The site on this target is a difficult mix. Trp61 and Trp131 offer broad aromatic surface, while charges of both signs crowd around them: Lys66, Lys68, Lys119, Arg191, Arg192 and Lys193 on one side of the ledger, Glu113, Glu134, Glu149 and Asp195 on the other. A binder has to cover the tryptophans with nonpolar side chains and still give each nearby charge a suitable partner. The target is N-acetylmuramoyl-L-alanine amidase from Hyphomicrobiales, a member of a family that cuts the link between sugar and peptide in bacterial cell walls. Structures and binding outcomes here all come from a prediction model; none is measured in an assay.

Target sequence: MPQAAHPATVSPVFTVAAHRLLADGRPVAFRPSPHGGSPIRPAYLVLHYTAGLTAASAIGWFLDPKAKASAHLVIGRDGAVTQMMAFDRSAWHAGVSAWAGLTGLNSHSIGIEMVNAGKLVRGPAGGWRTWTGEPVPEADVLIARHRNEPADAAWHRYSEAQVATVTAIGAALQAAYRFKGVVGHEDIAPRRKVDPGPAFPLKEVAARIMGEG

The reference at the outset is a 66-residue minibinder. Its second helix and the loop after it supply most of the contacts, and its third helix adds more.

Starting binder sequence: MTRFERFLAKLSALLRAKGIDVAPIIAYLRDRFREDFETGADEAFTEIQSEKVREPFLEAYEEIFG

Predicted starting complex, target first:
């Protein structure tokens, strides 16, 4: 049978081996961060946005020795995946946190950062911008109230590629680690953090990862 | 003046010296981190990936919270 020509939507099959993510049997790009490295047995998956527009910016920060922050995976707007920490080692993504009787979720979880500008600000001439001033097209903006905030705000939409990719990766990680749950940073640190925010379909993604729907 | 306000003042001066519009950045930080910034300043590091803000942020943070 002739191999199908390059279909636009062929997604890799994700698996885990030796605490590394594989796409179609090959390890994804690995850029080890210096921020973490203590042994863990992950019980939770925690989802984040980066508050920026590019994977390169987030990866560069997590490699910077001054950052004091990292994640296990970074997922770009096109769905491209970079791993930055083996899944049996801590990454510094959760900070002061509490969930289900645990504190310090860095020691109990895998953290995934999705490239997304997060909460947007109004530009001086109108329109919406990232918090550092980069413009965001109106088509990519959702007006919504975060459940923990008093008013509507503007939020950067996630791409369909990001949502599909994090769901597929989450399912592979669930198969390997049997998480007790999938949560947002906003759940484990509700007074400090608002990611992944109202533009991310967290309940639906969590249910699909955990095999509930 | 709280440590948070001293941090914002220092960050503002550093950004202004680089010709960066400080108002939206400062407003964002006040909105996002005001209640817990003094204890959650380390958490702000996960959100400062922007290269134009990174160095001024680190300098102000070290001065106030280092």
């Amino acid at each position: 049978m002739p191999q199908a020509a390059h279909p636009a939507t062929v997604s890799p099959v994700f698996t885990v081996a030796a605490h590394r993510l594989l796409a179609d049997g090959r390890p994804v790009a690995f850029r080890p961060s210096p921020h973490g490295g203590s042994p863990i047995r992950p019980a939770y998956l925690v989802l984040h946005y980066t508050a920026g527009l590019t994977a390169a910016s987030a990866i560069g920060w997590f490699l910077d020795p001054k950052a004091k922050a990292s994640a296990h995976l970074v997922i770009g707007r096109d769905g491209a995946v970079t791993q930055m920490m083996a899944f049996d080692r801590s990454a510094w993504h959760a900070g002061v946190s509490a969930w289900a009787g645990l504190t310090g979720l860095n020691s109990h979880s895998i953290g995934i950062e999705m490239v997304n500008a997060g909460k947007l600000v109004r530009g001086p001439a109108g329109g919406w911008r990232t918090w550092t001033g980069e413009p965001v097209p109106e088509a990519d903006v959702l007006i919504a109230r975060h459940r923990n905030e008093p008013a509507d705000a503007a939020w950067h939409r996630y791409s369909e590629a990001q949502v599909a990719t994090v769901t597929a990766i989450g399912a592979a990680l669930q198969a390997a680690y049997r998480f007790k749950g999938v949560v947002g940073h906003e759940d484990i640190a509700p007074r400090r953090k608002v990611d992944p925010g109202p533009a991310f379909p967290l309940k639906e993604v969590a249910a699909r990862i955990m095999g509930e729907g | 003046m709280t440590r948070f306000e001293r941090f914002l003042a220092k960050l503002s001066a550093l950004l202004r010296a680089k010709g960066i519009d400080v108002a939206p950045i400062i407003a964002y930080l006040r909105d996002r981190f005001r209640e817990d910034f003094e204890t959650g300043a380390d958490e702000a590091f996960t959100e400062i990936q922007s290269e134009k803000v990174r160095e001024p942020f680190l300098e102000a943070y070290e001065e106030i919270f280092g």

## Variant 1: Glu43Gln/Glu47Tyr

These two loop substitutions are predicted to make binding much worse, and the reference stays as it is. In the reference, Glu43 forms a salt bridge with target Arg192 and hydrogen-bonds to the backbone of Gly95. Glu47 pairs with Lys193 and touches Ala51, although Asp195 is close by. The model finds no reliable placement for the variant, so its new contacts can't be read. Both substitutions remove a negative charge facing a basic residue, which may contribute, but the pair can't be separated.

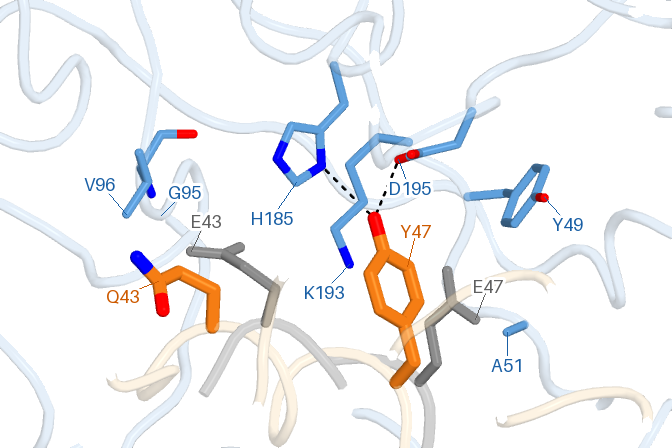
Close-up of Glu43Gln/Glu47Tyr, with the old side chains in gray, the new ones in orange, and target residues including Gly95, Ala51 and Lys193 in blue. In every panel, a dashed line is a polar contact in that particular model; a bond that most other predictions lack is treated as absent in the text.

## Variant 2: Glu43Asp

With this single loop substitution, predicted binding is improved, and Asp43 is carried forward in the reference. The shorter acid keeps the salt bridge with target Arg192 and the hydrogen bond to the backbone of Gly95. It gives up some side-chain contact with Arg192, while the binder's Phe45 gains contact with Lys68. The likely reading is that this spot needs the negative charge and has little use for the extra length.

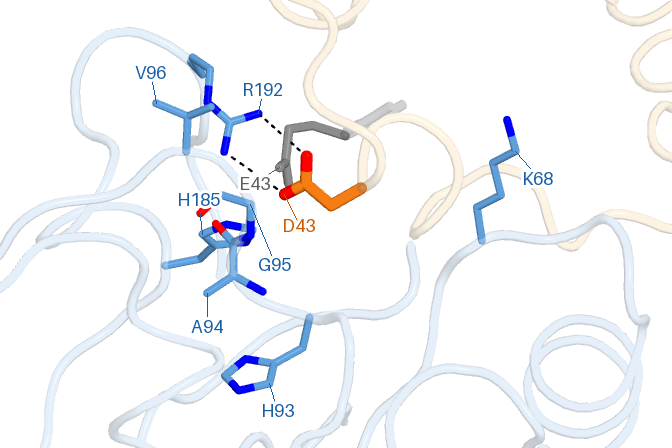
Close-up of Glu43Asp near target residues Gly95, Arg192 and Lys68.

## Variant 3: Arg32His/Val53Ala

Predicted affinity falls sharply for this pair, one substitution in helix 2 and the other in helix 3; the reference is kept. There, Arg32 has a salt bridge with target Glu149 and touches Val194, but it also lies near the like-charged Lys119. Val53 rests against Thr132. No trustworthy pose emerges for the variant. Alanine offers less nonpolar surface than valine, and histidine is a weaker partner for an acid than arginine, yet nothing here shows which change matters more.

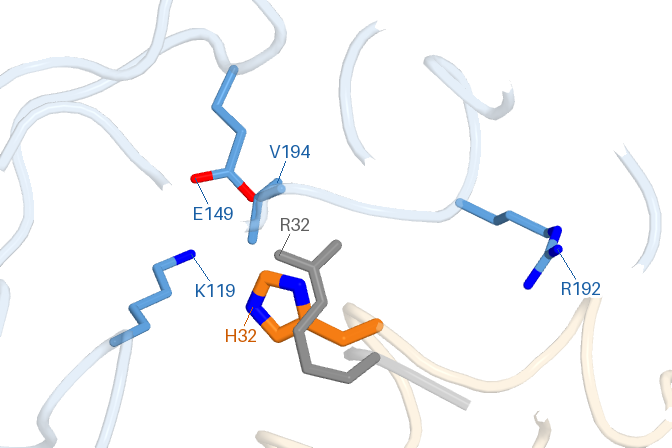
Close-up of Arg32His near target residues Lys119, Glu149, Arg192 and Val194.

## Variant 4: Tyr28Ile/Asp36Ser/Phe45Met/Leu58Arg

This four-way variant is predicted to bind much worse, leaving the reference unchanged. Tyr28, in helix 2, contacts target Trp131. Asp36, farther along that helix, pairs with Arg192. Phe45, in the loop, touches Trp61, Ala67 and Lys68, and Leu58, in helix 3, sits against Trp61 and Lys66. The model can't place the variant dependably. Arg58 would put a positive charge where the reference meets Lys66, a plausible handicap, but four simultaneous changes leave the blame unassigned.

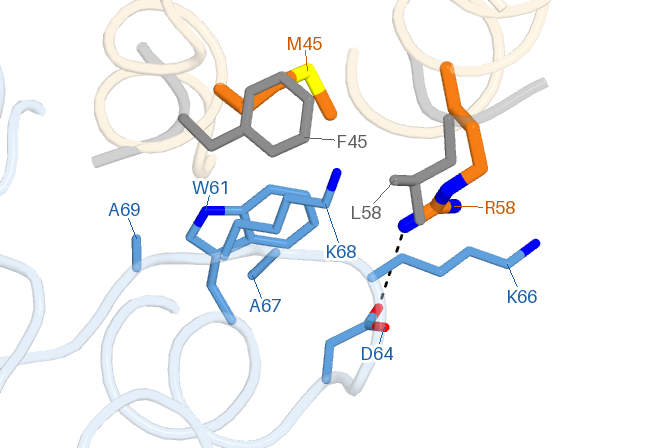
Close-up of Phe45Met and Leu58Arg from this variant, near target residues Trp61, Lys66, Ala67 and Lys68.

## Variant 5: Ala44Gly/Thr46Lys/Ile48Phe/Gln49Asn

Four neighboring loop substitutions together improve predicted binding, and all four join the reference. The most visible change is at position 46, where threonine only touches target Ala69. Lys46 reaches Glu113 and Asp195 with salt bridges, hydrogen-bonds to the backbone of Tyr49, and contacts Phe62. Gly44 gains a backbone hydrogen bond with Lys68. Phe48 keeps both Trp61 and Trp131, and Asn49 still hydrogen-bonds to the backbone of Thr50. There are losses too, among them the salt bridge between Glu47 and Lys193. A lysine between two acids is an appealing explanation, though the group isn't dissected.

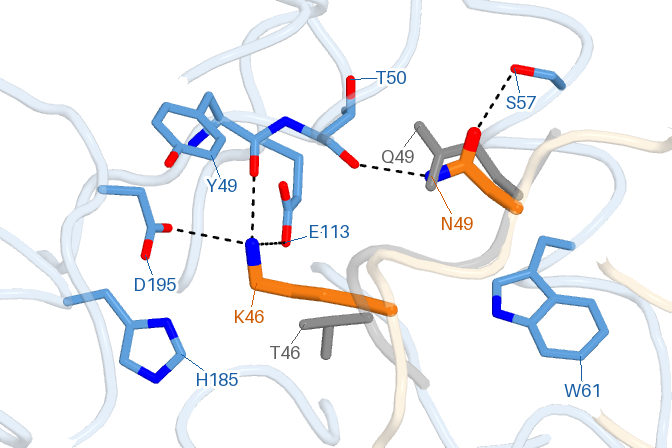
Close-up of Thr46Lys and Gln49Asn from this variant, near target residues Tyr49, Thr50, Glu113 and Asp195.

## Variant 6: Glu47Arg/Leu58Phe

Swapping these loop and helix 3 residues sends predicted affinity down by a large margin. The reference therefore holds. Its Glu47 touches target Ala51 and sits near Asp195; Arg47 instead ends up close to Lys193, positive beside positive. Phe58 keeps Lys66 but loses Trp61. Lys46 also drops its salt bridge with Asp195 and its hydrogen bond to the backbone of Tyr49. Charge repulsion at position 47 is a reasonable suspect, with the share due to Phe58 unknown.

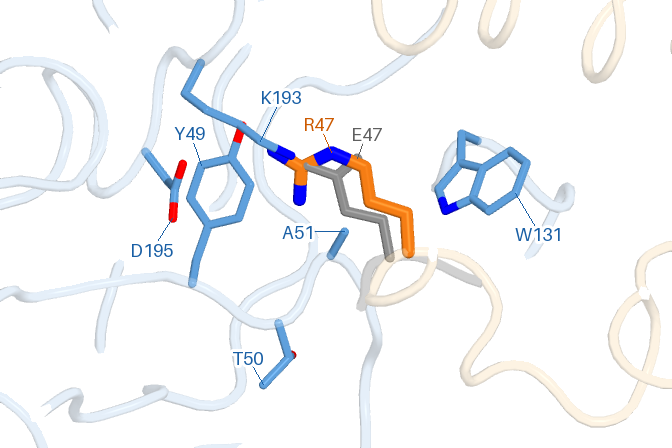
Close-up of Glu47Arg near target residues Ala51, Trp131, Lys193 and Asp195.

## Variant 7: Tyr28Leu/Asp36Tyr

Much weaker binding is predicted for this pair of helix 2 substitutions, so neither is adopted. Tyr28 contacts target Trp131 in the reference, and Asp36 forms salt bridges with Arg192 and Lys193. Leu28 and Tyr36 hold no steady contact with the target at all. Nearby, Leu29 loses Trp131 and Asp31 loses its salt bridge with Lys119. Replacing Asp36 removes a charge that suits two basic residues, a probable part of the cost, but the two changes remain entangled.

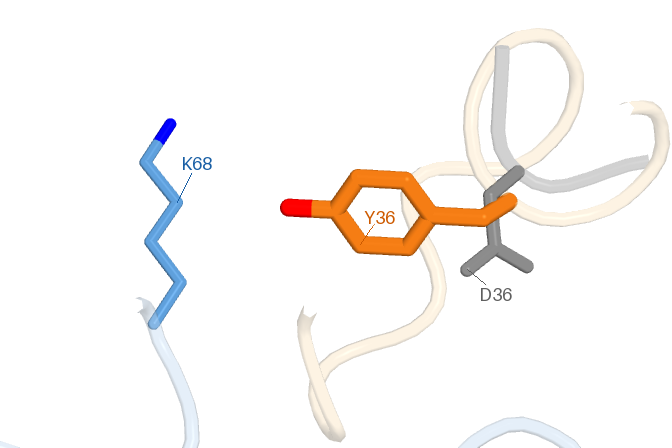
Close-up of Asp36Tyr near target residue Lys68, with the old binder laid onto the new pose.

## Variant 8: Asp43Glu/Phe48Ile

Predicted binding is reduced by these two loop substitutions, and the reference is retained. Glu43 hydrogen-bonds to the backbone of target Gly95 but no longer has the salt bridge with Arg192 that Asp43 makes. Ile48 touches Trp61 and Trp131, just as Phe48 does. The contacts thus point toward position 43, where the longer acid seems to fit less well, without excluding a cost from losing the aromatic ring.

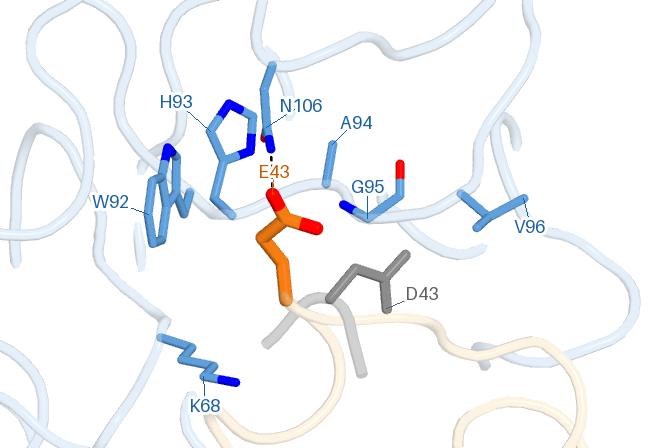
Close-up of Asp43Glu near target residues Trp92, Ala94, Gly95 and Asn106.

## Variant 9: Ala41Gln/Asp43Asn/Phe45Tyr/Phe57Ile

This variant, with three loop changes and one in helix 3, is predicted to bind worse; none of them is kept. Gln41 gains contact with target Val96, and Tyr45 retains the backbone hydrogen bond to Trp61. Asn43, however, loses both Gly95 and the salt bridge with Arg192, while Ile57 gives up the contact Phe57 makes with Trp61. Losing the charge at 43 and the aromatic ring at 57 could each matter, and the variant can't rank them.

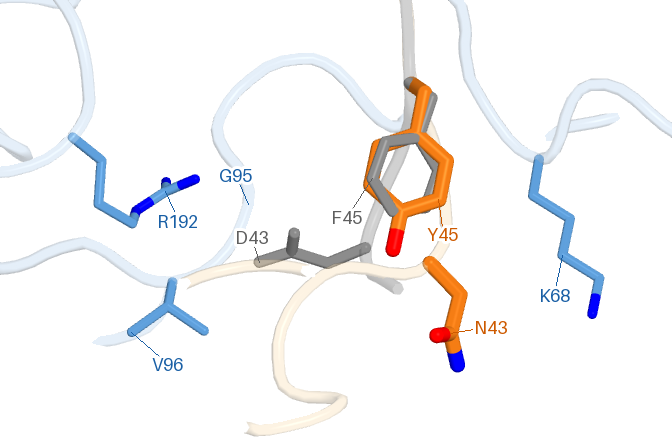
Close-up of Asp43Asn and Phe45Tyr from this variant, near target residues Lys68, Gly95, Val96 and Arg192.

## Variant 10: Val53Ile/Leu58Val

Predicted binding is essentially unchanged when these two helix 3 residues are exchanged, and the reference stays in place. Ile53 keeps target Thr132 but loses Trp131. Val58 still touches Trp61 and Lys66, as Leu58 does. Tyr28 picks up Lys119 and Val121. All the side chains involved are nonpolar and of similar size, which probably explains the small effect.

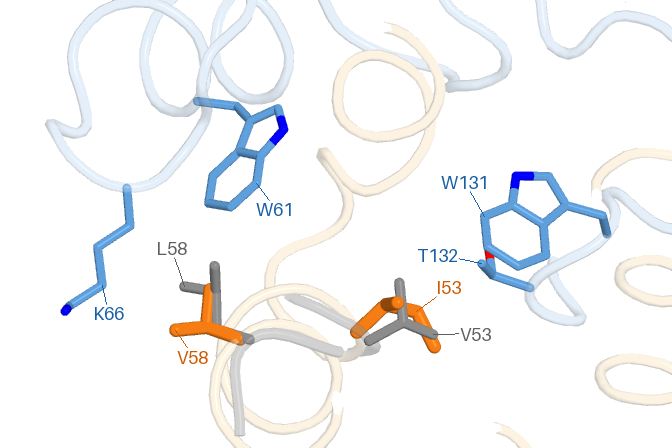
Close-up of Val53Ile/Leu58Val near target residues Trp61, Lys66, Trp131 and Thr132.

## Variant 11: Ser12Glu/Arg32Gln

One change in helix 1 and one in helix 2 together raise predicted affinity, and both enter the reference. Position 12 has no steady target contact before or after. At position 32, arginine's salt bridge with target Glu149 becomes a hydrogen bond from neutral glutamine, which also rests against Lys119. Tyr28 now reaches Lys119 and Val121, and Glu47 regains its salt bridge with Lys193. Relief from the like charges of Arg32 and Lys119 is a likely benefit; any contribution from Glu12 isn't explained by contacts.

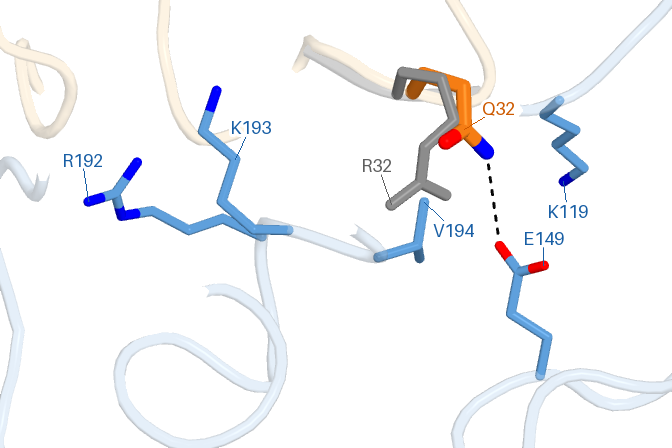
Close-up of Arg32Gln near target residues Lys119, Glu149, Arg192 and Val194.

## Variant 12: Asp42Leu

This lone loop substitution leaves predicted binding about where it was, so the reference isn't replaced. Asp42 makes only a marginal contact with target Gly95, and Leu42 makes no steady one. Small shifts elsewhere, such as Gln32 losing Lys119 and Phe45 gaining a backbone hydrogen bond with Ala67, don't add up to a clear effect. Position 42 appears to contribute little.

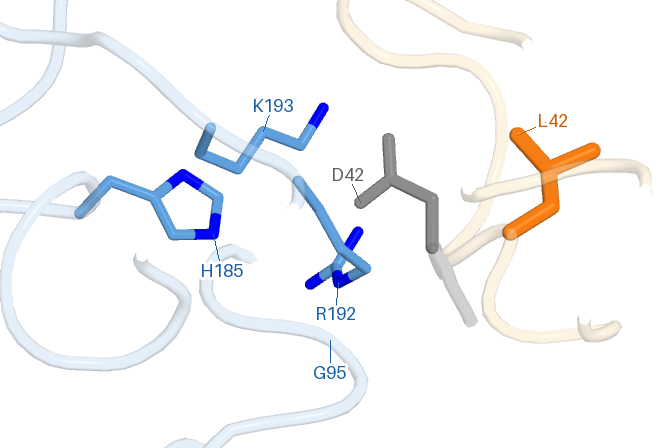
Close-up of Asp42Leu near target residues Gly95, His185, Arg192 and Lys193.

## Variant 13: Asp43Glu/Lys46Asn

Worse binding is predicted for this loop pair, and the reference is unaltered. Glu43 retains contact with target Trp92 and hydrogen bonds to Asn106 and the backbone of Gly95. Asn46 still touches Phe62 and Glu113, but it exchanges two salt bridges, with Glu113 and Asp195, for one hydrogen bond to Glu113. Losing the positive charge beside two acids is the likelier cost, although the change at 43 may add to it.

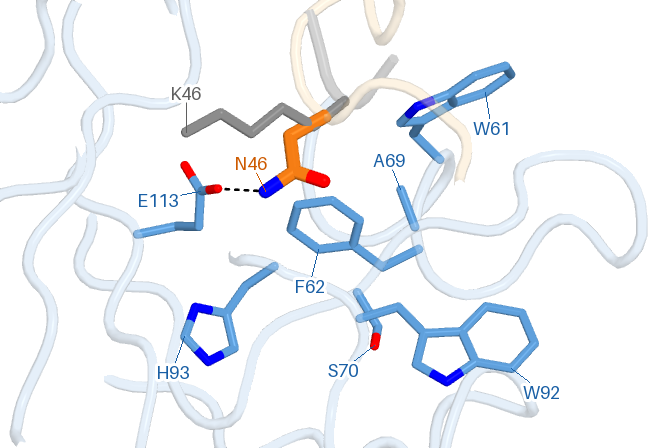
Close-up of Lys46Asn near target residues Trp61, Phe62, Trp92 and Glu113.

## Variant 14: Glu47Ala

Alone, this loop substitution makes predicted binding much worse, and Glu47 remains in the reference. Glu47 has a salt bridge with target Lys193 and contact with Ala51; Ala47 has only faint contact with Thr50, Ala51 and Trp131. Lys46 also loses its hydrogen bond to the backbone of Tyr49, and Asn49 loses the one to Ser57. With no other edit present, the drop belongs to position 47, probably through the missing charge.

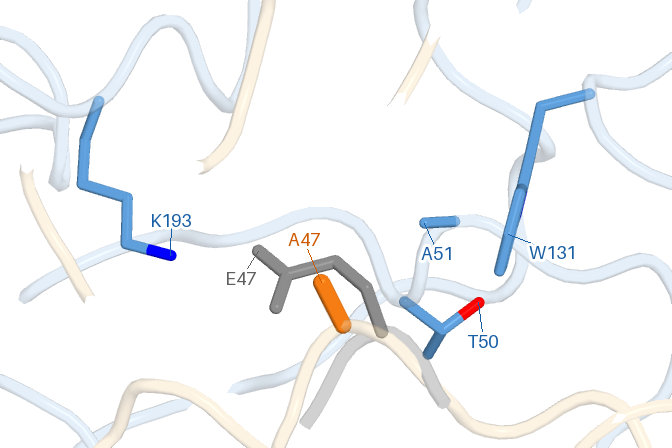
Close-up of Glu47Ala near target residues Thr50, Ala51, Trp131 and Lys193.

## Variant 15: Tyr28Met/Gln32Glu/Ala41Gln/Lys46Ala

Predicted affinity drops heavily with these two helix 2 and two loop substitutions, and the reference carries on without them. Met28 keeps target Trp131 but not Lys119 or Val121. Glu32 loses the hydrogen bond to Glu149, an acid now facing an acid. Gln41 gains Gly95 and Val96. Ala46 retains Phe62 alone, without either salt bridge. Several losses are plausible causes, and the variant doesn't separate them.

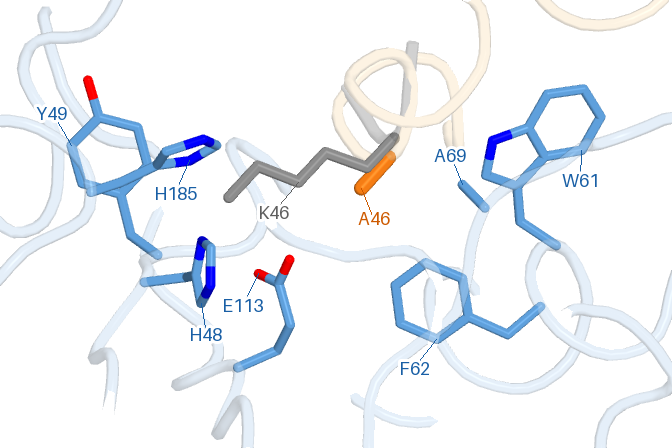
Close-up of Lys46Ala near target residues Tyr49, Phe62, Trp92's neighbor Glu113 and His185.

## Variant 16: Arg54Glu

This single helix 3 substitution is predicted to bind much worse, so Arg54 stays. Arg54 hydrogen-bonds to the backbone of target Ser57 and rests against Trp61. Glu54 keeps only the tryptophan contact. Tyr28 also loses Val121, and Gln32 loses Lys119. The missing hydrogen bond and the reversed charge are both reasonable explanations.

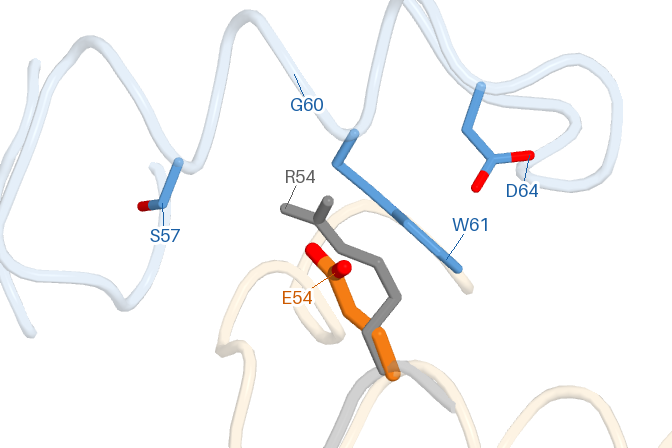
Close-up of Arg54Glu near target residues Ser57, Gly60, Trp61 and Asp64.

## The final design

The best design is the reference left by variant 11. It carries Ser12Glu, Arg32Gln, Glu43Asp, Ala44Gly, Thr46Lys, Ile48Phe and Gln49Asn, and its predicted binding is far better than that of the starting binder.

Final binder sequence: MTRFERFLAKLEALLRAKGIDVAPIIAYLRDQFREDFETGADDGFKEFNSEKVREPFLEAYEEIFG

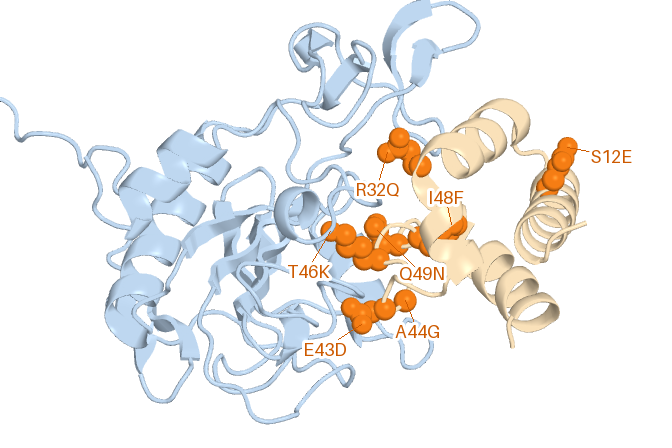
The whole final complex, with the target in pale blue, the binder in pale orange, and side chains that differ from the start shown as orange spheres.

## What this target wants from a binder

The predictions favor a binder that covers Trp61 and Trp131 with nonpolar and aromatic side chains and matches the charges around them one by one.

The clearest evidence comes from single substitutions. Position 47 wants glutamate, near Lys193: alanine alone is costly, and tyrosine and arginine appear only in variants that fare badly. Position 54 wants arginine rather than glutamate, beside Ser57 and Trp61. Position 43 favors aspartate over glutamate, near Gly95 and Arg192; glutamine and asparagine also do poorly there, but always in company. Position 42 tolerates leucine.

Other lessons are less certain because edits came together. Lysine at 46 suits Glu113 and Asp195, and the variants that remove it lose ground. Glutamine at 32 looks better than arginine, with histidine and glutamate both in losing groups. Tyrosine at 28 and aspartate at 36 are sensible to keep, since every variant replacing them is predicted to be much worse. In helix 3, positions 53 and 58 accept a swap among valine, isoleucine and leucine, whereas alanine at 53 and arginine or phenylalanine at 58 occur only in failing combinations.

What to avoid, then, is positive charge near Lys193, loss of the acids that face Arg192 and Lys193, and loss of the lysine that faces Glu113 and Asp195.